The target was a DUF721 domain-containing protein from Chloroflexota.

Target sequence: MSERRQRTTKPEQVGQLLPEAARALGLEGELRLARRSTAFNALLATLAPTLAGHCALVSIERGEMIIDVETSAAAQELHLRGREITTAFSGLPEGERTHGLHVRVVPPKGSHL

Starting minibinder sequence: HSENKMLKQIIDIIEEIIKFAKVNPKKADKLMVAVKRQLKEMGSEKARELLSIVDKMEEMPLDEREDKLEEMEEILQ

The predicted pose of the binder on its target:
Amino acid sequence: MSERRQRTTKPEQVGQLLPEAARALGLEGELRLARRSTAFNALLATLAPTLAGHCALVSIERGEMIIDVETSAAAQELHLRGREITTAFSGLPEGERTHGLHVRVVPPKGSHL
Amino acid sequence: HSENKMLKQIIDIIEEIIKFAKVNPKKADKLMVAVKRQLKEMGSEKARELLSIVDKMEEMPLDEREDKLEEMEEILQ
Repeated sequence: MSERRQRTTKPEQVGQLLPEAARALGLEGELRLARRSTAFNALLATLAPTLAGHCALVSIERGEMIIDVETSAAAQELHLRGREITTAFSGLPEGERTHGLHVRVVPPKGSHL
Repeated sequence: HSENKMLKQIIDIIEEIIKFAKVNPKKADKLMVAVKRQLKEMGSEKARELLSIVDKMEEMPLDEREDKLEEMEEILQ
């Protein structure tokens, strides 16, 4: 067994190309969004660990990240740090052409307040 | 050998789905259904071995699933 990740196409390049398998599966769009969501969550673990696991990037619309958060407090923290987070994300291949964020508060199942 | 190239790409996709499952498990499950369908359609011995490892992986907790990637790569030689 040799190095499994060393044979991937140029990692960390702009928008890291999806493999032919993703196209054959018909999953290009969904996998691309999944890569963006994963990269966003990994970024939060570094920049804003208190938000990691409590925010979800659910779509990107016209360069705006649509982010669901669990609480108004998380929304406030995300807004306070929004420029820092957006700037850092836009510097990643997965975040290319993003320039803003839009936050929606979506309480976890069972939350009544 | 083009089968190994396709299987390598599928393993890379599985790795990404495992990571995505920590963010959105419901959508990750849908992606995995499509991956398993492709492996069944390929029908080769290697594709069936990979499918078996994926099925075992899905029974594991999310934080342990990445450990199965090494086993998947062994199929490629």

Every structure and binding outcome described here was predicted computationally, not measured.

## Variant 1: position 34

The first edit was A34R, in the binder's second helix, and it made the modelled interaction stronger. Ala34 had offered only a methyl group to the target's Leu27. Arginine kept that contact, donated a hydrogen bond to the backbone of target Gly26 and formed a salt bridge with target Glu30. Its long stem and charged tip probably suited a spot where nonpolar and acidic groups lay side by side. This variant became the incumbent, the best design so far and the basis for further edits.

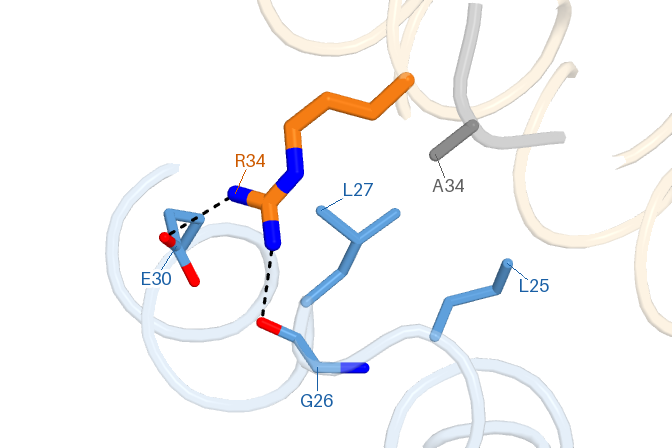
A34R beside target Leu25, Gly26, Leu27 and Glu30, with the old side chain in gray, the new one in orange and the target's residues in blue. These views use one predicted model apiece and draw its polar contacts as dashes; the text goes by what most predictions agree on, which may be fewer bonds.

## Variant 2: positions 20, 26 and 34

With F20Y, K26M and R34E together, the binder was predicted to bind worse. Tyr20, in the first helix, lay against target Ala34 and Ser37 as the phenylalanine had. Lys26 had only grazed target Lys109, and methionine found no lasting partner. Glu34 still touched target Leu27 but lacked arginine's hydrogen bond and salt bridge. The binder also shifted, and its Gln9 stopped packing against target Ala21. The lost polar contacts may have mattered, but no single edit could be blamed. None was kept.

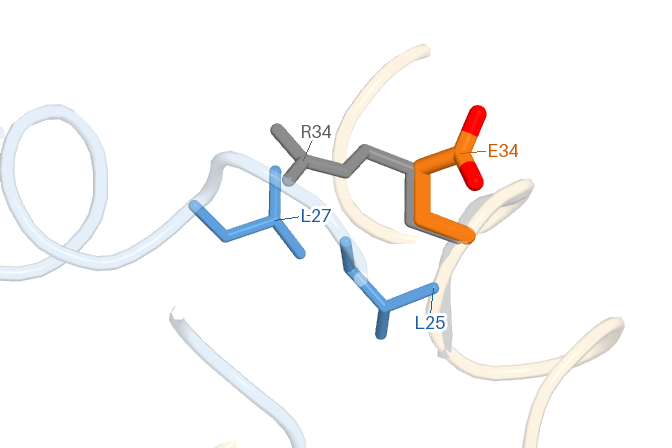
R34E near target Leu25 and Leu27, with the old binder laid onto the new pose.

## Variant 3: positions 6, 9 and 34

Combining M6W, Q9K and R34H left the modelled interaction far weaker. In the incumbent, binder Met6 and Gln9 both rested on target Ala21, and Gln9 also touched Pro19 and hydrogen-bonded to the Ala21 backbone. The variant could not be placed reliably on the target, so its contacts were unknown. A bulky tryptophan, a new charge at position 9 or the shorter reach of histidine could each have contributed. The incumbent stayed.

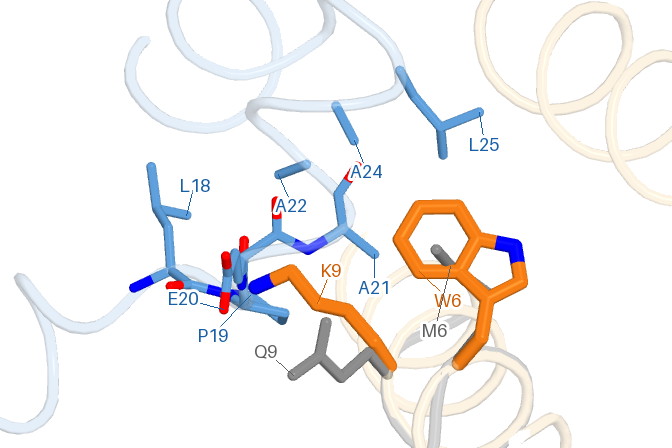
Q9K and M6W near target Pro19, Glu20 and Ala21, with the variant laid onto the earlier design's pose.

## Variant 4: position 23

V23T, near the end of the first helix, gave a design predicted to bind far worse. Val23 had nestled against target Ser37, Thr38 and Asn41. Threonine has nearly the same shape, with a hydroxyl in place of a methyl, yet no trustworthy binding arrangement emerged. The contacts did not explain why so small a change cost so much in this design, and valine was retained.

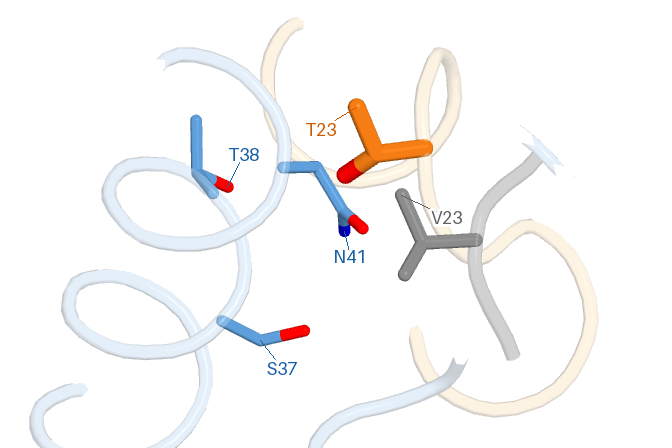
V23T with target Ser37, Thr38 and Asn41.

## Variant 5: position 23

The next edit was V23M, and the modelled interaction became much weaker. Methionine preserved valine's nonpolar character but replaced a compact, branched side chain with a long, flexible one. It may have fitted poorly against target Ser37, Thr38 and Asn41, although the variant's placement was too uncertain to confirm that. The edit was dropped.

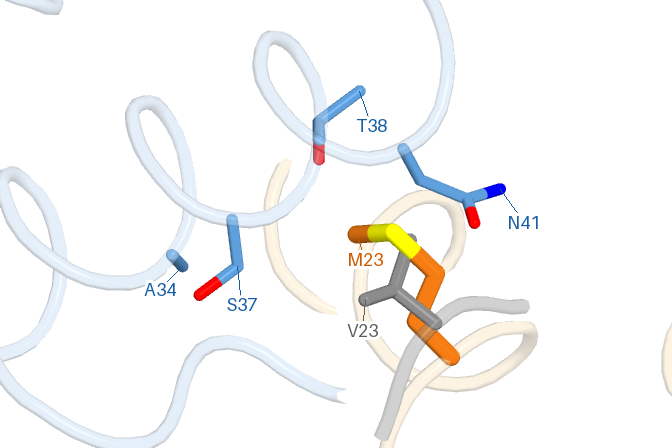
V23M with target Ala34, Ser37, Thr38 and Asn41.

## Variant 6: position 31

L31M, in the second helix, improved predicted binding. The binder's leucine had been leaning on target Glu30, whereas methionine reached target Leu27 and Leu31 as well. Binder Ile13 also gained a contact with target Leu25, while binder Arg34 lost its salt bridge to Glu30. An unbranched, flexible side chain probably settled more easily among the target's leucines, and the added packing appeared to outweigh the lost charge pair. The variant became the incumbent.

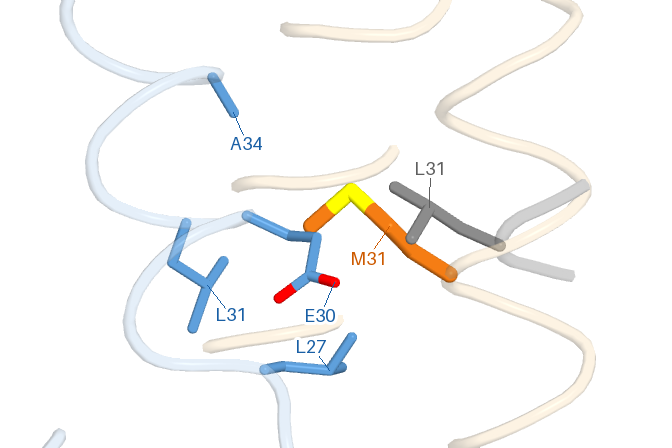
L31M with target Leu27, Glu30, Leu31 and Ala34.

## Variant 7: position 27

After K27R, also in the second helix, the modelled interaction was essentially unchanged. Lys27 had only brushed target Leu33 and Val58. Arginine formed a salt bridge with target Glu30, but binder Arg34 lost the hydrogen bond it had by then been making to the backbone of target Leu25. The gain and loss may have cancelled, or both may have been worth little. Lysine stayed.

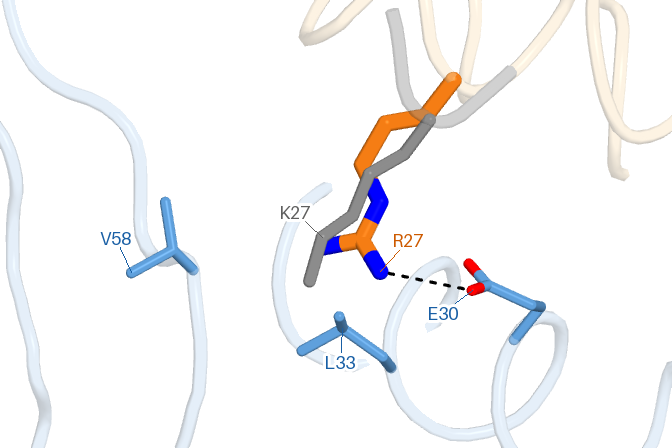
K27R with target Glu30, Leu33 and Val58.

## Variant 8: position 19

The binder carrying K19D was predicted to bind about as well as the incumbent. This first-helix position made only a glancing contact with target Thr38, whether it held lysine or aspartate. Reversing the charge probably mattered little because neither side chain had a charged partner on the target. The edit was not adopted.

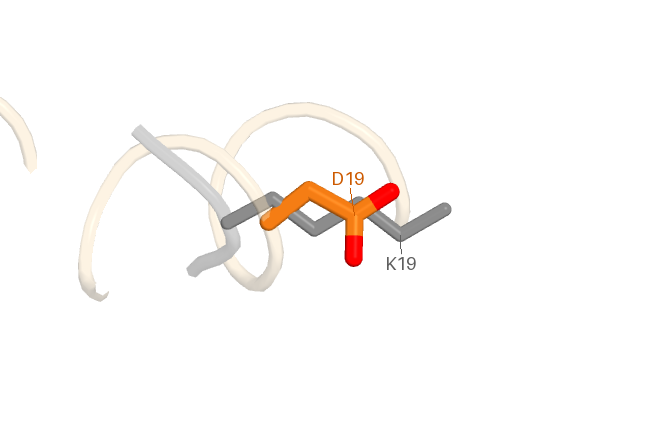
K19D, with no target residue near enough to be drawn.

## Variant 9: position 34

R34E, this time alone, made no appreciable difference to predicted binding. Glutamate gave up arginine's hydrogen bond to the backbone of target Leu25 but still lay against target Leu27. Arginine's salt bridge had already disappeared with L31M, so its positive charge apparently had little left to contribute. The worth of a residue could thus depend on its neighbours. Arg34 remained in the incumbent.

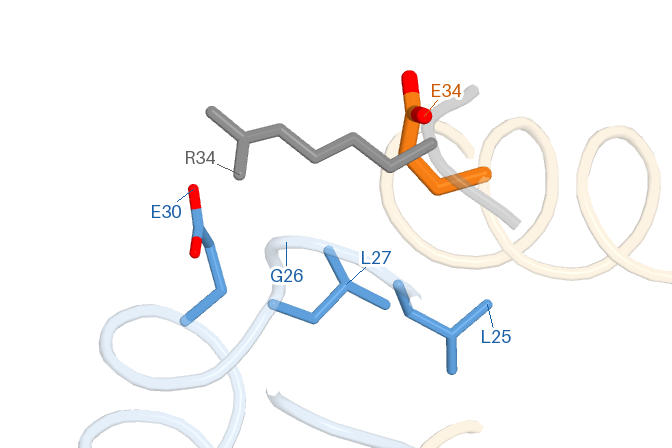
R34E with target Leu25, Gly26, Leu27 and Glu30.

## Variant 10: position 26

With K26R, the modelled interaction held steady. Neither lysine nor arginine made a persistent contact with the target from this spot at the start of the second helix. Exchanging one positive side chain for another outside the contact surface presumably changed little, and the incumbent stood.

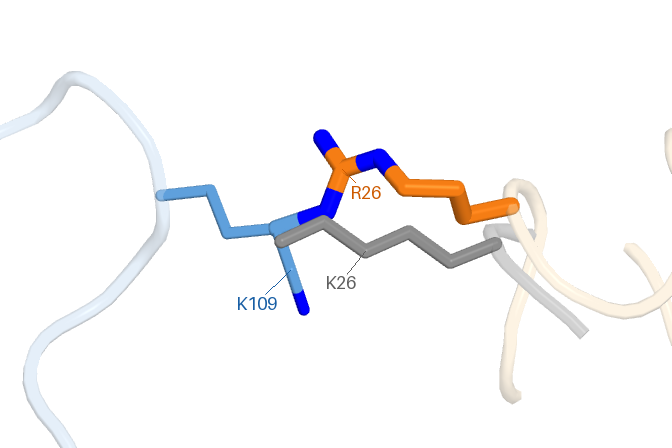
K26R with target Lys109.

## Variant 11: position 16

E16D shortened an acidic side chain in the middle of the first helix, and the design was predicted to bind better. Glu16 had touched target Leu31 and formed a salt bridge with target Arg35. Aspartate kept both interactions and also packed against Arg35 itself. With one methylene fewer, it may have held the same charge pair more snugly and with less flexibility to lose. This variant took over as the incumbent.

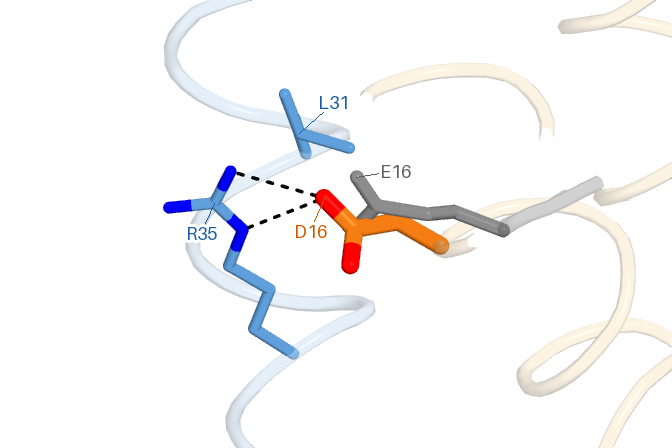
E16D with target Leu31 and Arg35.

## Variant 12: positions 20, 23 and 24

F20Y, V23T and N24F came together, and the modelled interaction grew stronger. Tyr20 kept phenylalanine's contacts with target Ala34 and Ser37. Where Val23 had simply touched target Asn41, threonine hydrogen-bonded to it and reached target Ala56. In the loop between the binder's helices, Asn24 had lacked a stable partner, but phenylalanine lay across Ala56, Leu57 and Val58 on a target strand. The binder shifted, and its Lys19 settled against target Thr38.

Covering that nonpolar strand with an aromatic ring was a plausible source of the gain, though the edits were not separated. V23T alone had been predicted to bind far worse in an earlier design, so threonine seemed to depend on its surroundings. All three edits entered the incumbent.

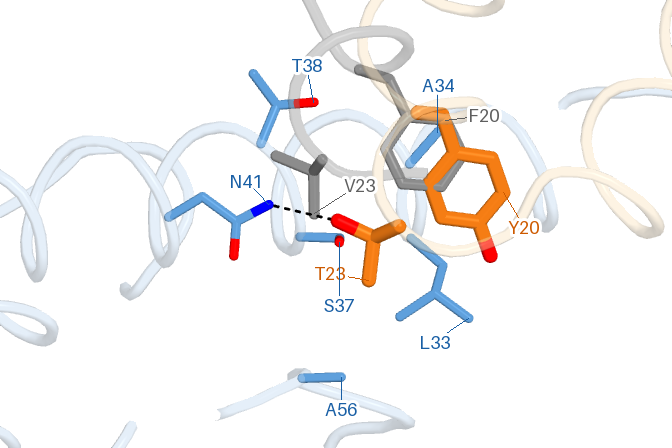
F20Y and V23T with target Leu33, Ala34, Ser37, Thr38, Asn41 and Ala56.

## Variant 13: positions 13, 27 and 77

Predicted binding stayed about level with I13V, K27R and Q77N. Ile13, in the first helix, had contacted target Ala21, Ala22, Leu25 and Leu31, and the smaller valine kept only the leucines. Arg27 hydrogen-bonded to the backbone of target Val58, which lysine had merely skimmed. At the binder's C-terminus, asparagine lost glutamine's faint contact with target Met1. The binder moved, and its Val35 met target Leu25. Gains may have offset losses, and none of the edits was carried forward.

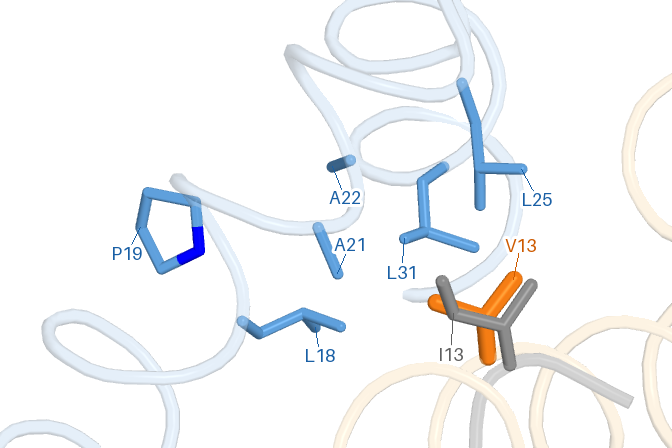
I13V with target Pro19, Ala21, Ala22, Leu25 and Leu31.

## Variant 14: position 16

D16K produced a far weaker modelled interaction. Aspartate had paired with target Arg35 and packed against both it and Leu31, while lysine held no steady contact. The binder changed position, its Gln9 leaving target Pro19 as its Val35 reached target Leu25. Replacing an attraction to Arg35 with a like charge was the probable cause. Unlike the reversals at positions 19 and 34, this one broke an existing salt bridge. Asp16 was kept.

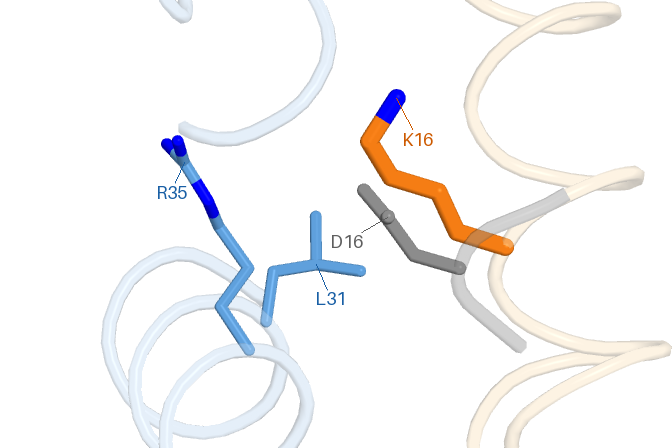
D16K with target Leu31 and Arg35.

## Variant 15: positions 16, 23 and 34

The variant with D16Y, T23S and R34P was predicted to bind much worse. Tyr16 packed against target Arg35 and hydrogen-bonded to it, but lost the salt bridge and the contact with target Leu31. Ser23 was only loosely near target Asn41, without threonine's hydrogen bond or its contact with Ala56. Pro34 still touched target Leu27, although proline tends to distort a helix. As the binder shifted, its Lys19 left target Thr38 and its Phe24 left target Leu57. Any of the edits could have contributed, and all were discarded.

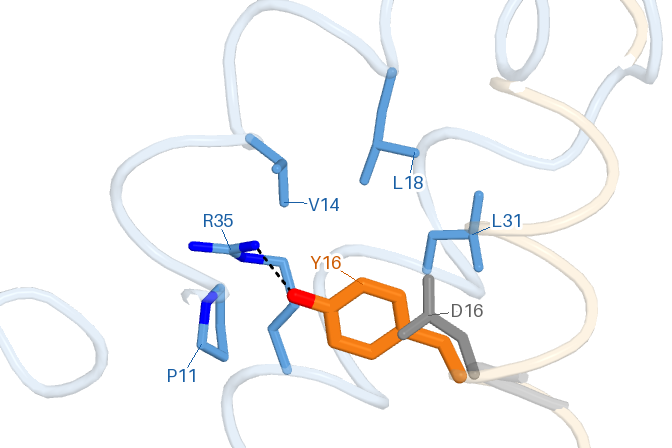
D16Y with target Pro11, Val14, Leu18, Leu31 and Arg35.

## Variant 16: positions 13, 24 and 31

Under I13V, F24A and M31Y, the modelled interaction weakened sharply. Val13 traded isoleucine's contacts with target Ala21 and Ala22 for one with Pro19, while keeping Leu25 and Leu31. Ala24 lost the phenylalanine's entire hold on the target strand. Tyr31 retained methionine's contacts with target Leu27 and Glu30 but not Leu31. Binder Gln9 packed on target Glu20 instead of Ala21, and binder Val35 met target Leu25. Since I13V had appeared in a neutral variant, suspicion fell more on the other two edits, without separating them. The incumbent stayed.

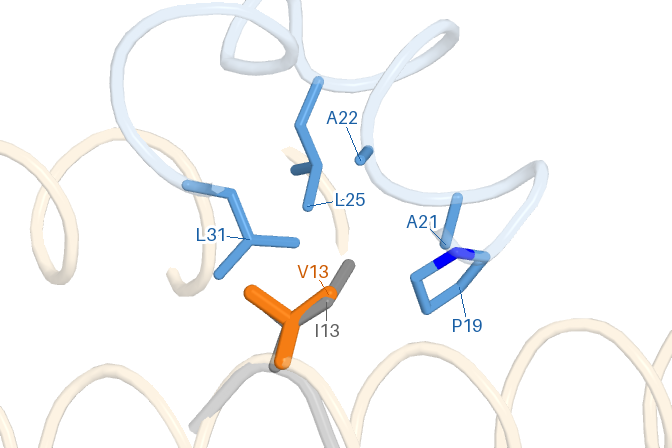
I13V with target Pro19, Ala21, Ala22, Leu25 and Leu31.

## The final design

The best design was variant 12, carrying E16D, F20Y, V23T, N24F, L31M and A34R. It was predicted to bind far better than the starting minibinder, with a confidently modelled interface.

Final sequence: HSENKMLKQIIDIIEDIIKYAKTFPKKADKMMVRVKRQLKEMGSEKARELLSIVDKMEEMPLDEREDKLEEMEEILQ

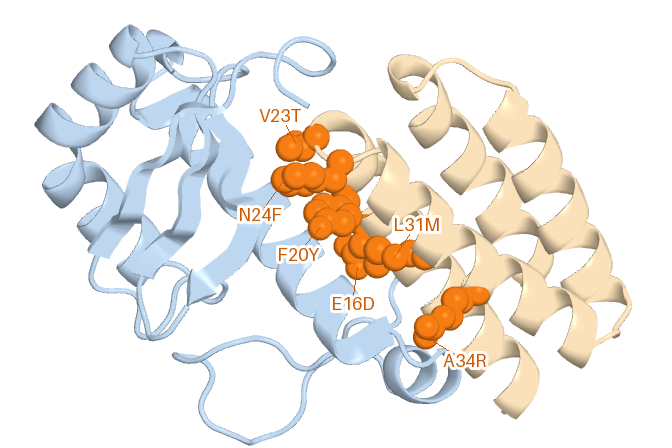
The whole final complex, with the target in pale blue, the binder in pale orange and side chains that differ from the start as orange spheres.

## What this target wants

The predictions favored a short acidic side chain at binder position 16, paired with target Arg35, and nonpolar packing around the target's Leu25, Leu27 and Leu31, supplied by binder Ile13 and a flexible Met31. They also favored Tyr20, Thr23 and Phe24 as a set: a ring against target Ala34 and Ser37, a compact hydrogen-bonding residue at Asn41, and another ring over the strand from Ala56 to Val58.

Binder Met6 and Gln9 held the region around target Ala21, and Gln38 rested on target Leu25, though none was tested alone. At position 34, arginine improved on alanine, but glutamate served as well once Met31 was present. Binder positions 19, 26 and 27 tolerated the single edits tried.

The predictions argued most clearly against a positive charge at position 16, and against methionine or threonine at position 23 as a lone edit. Proline in the second helix, alanine at 24, tyrosine at 16 or 31, and tryptophan at 6 with lysine at 9 also warranted caution, although each appeared only alongside other edits.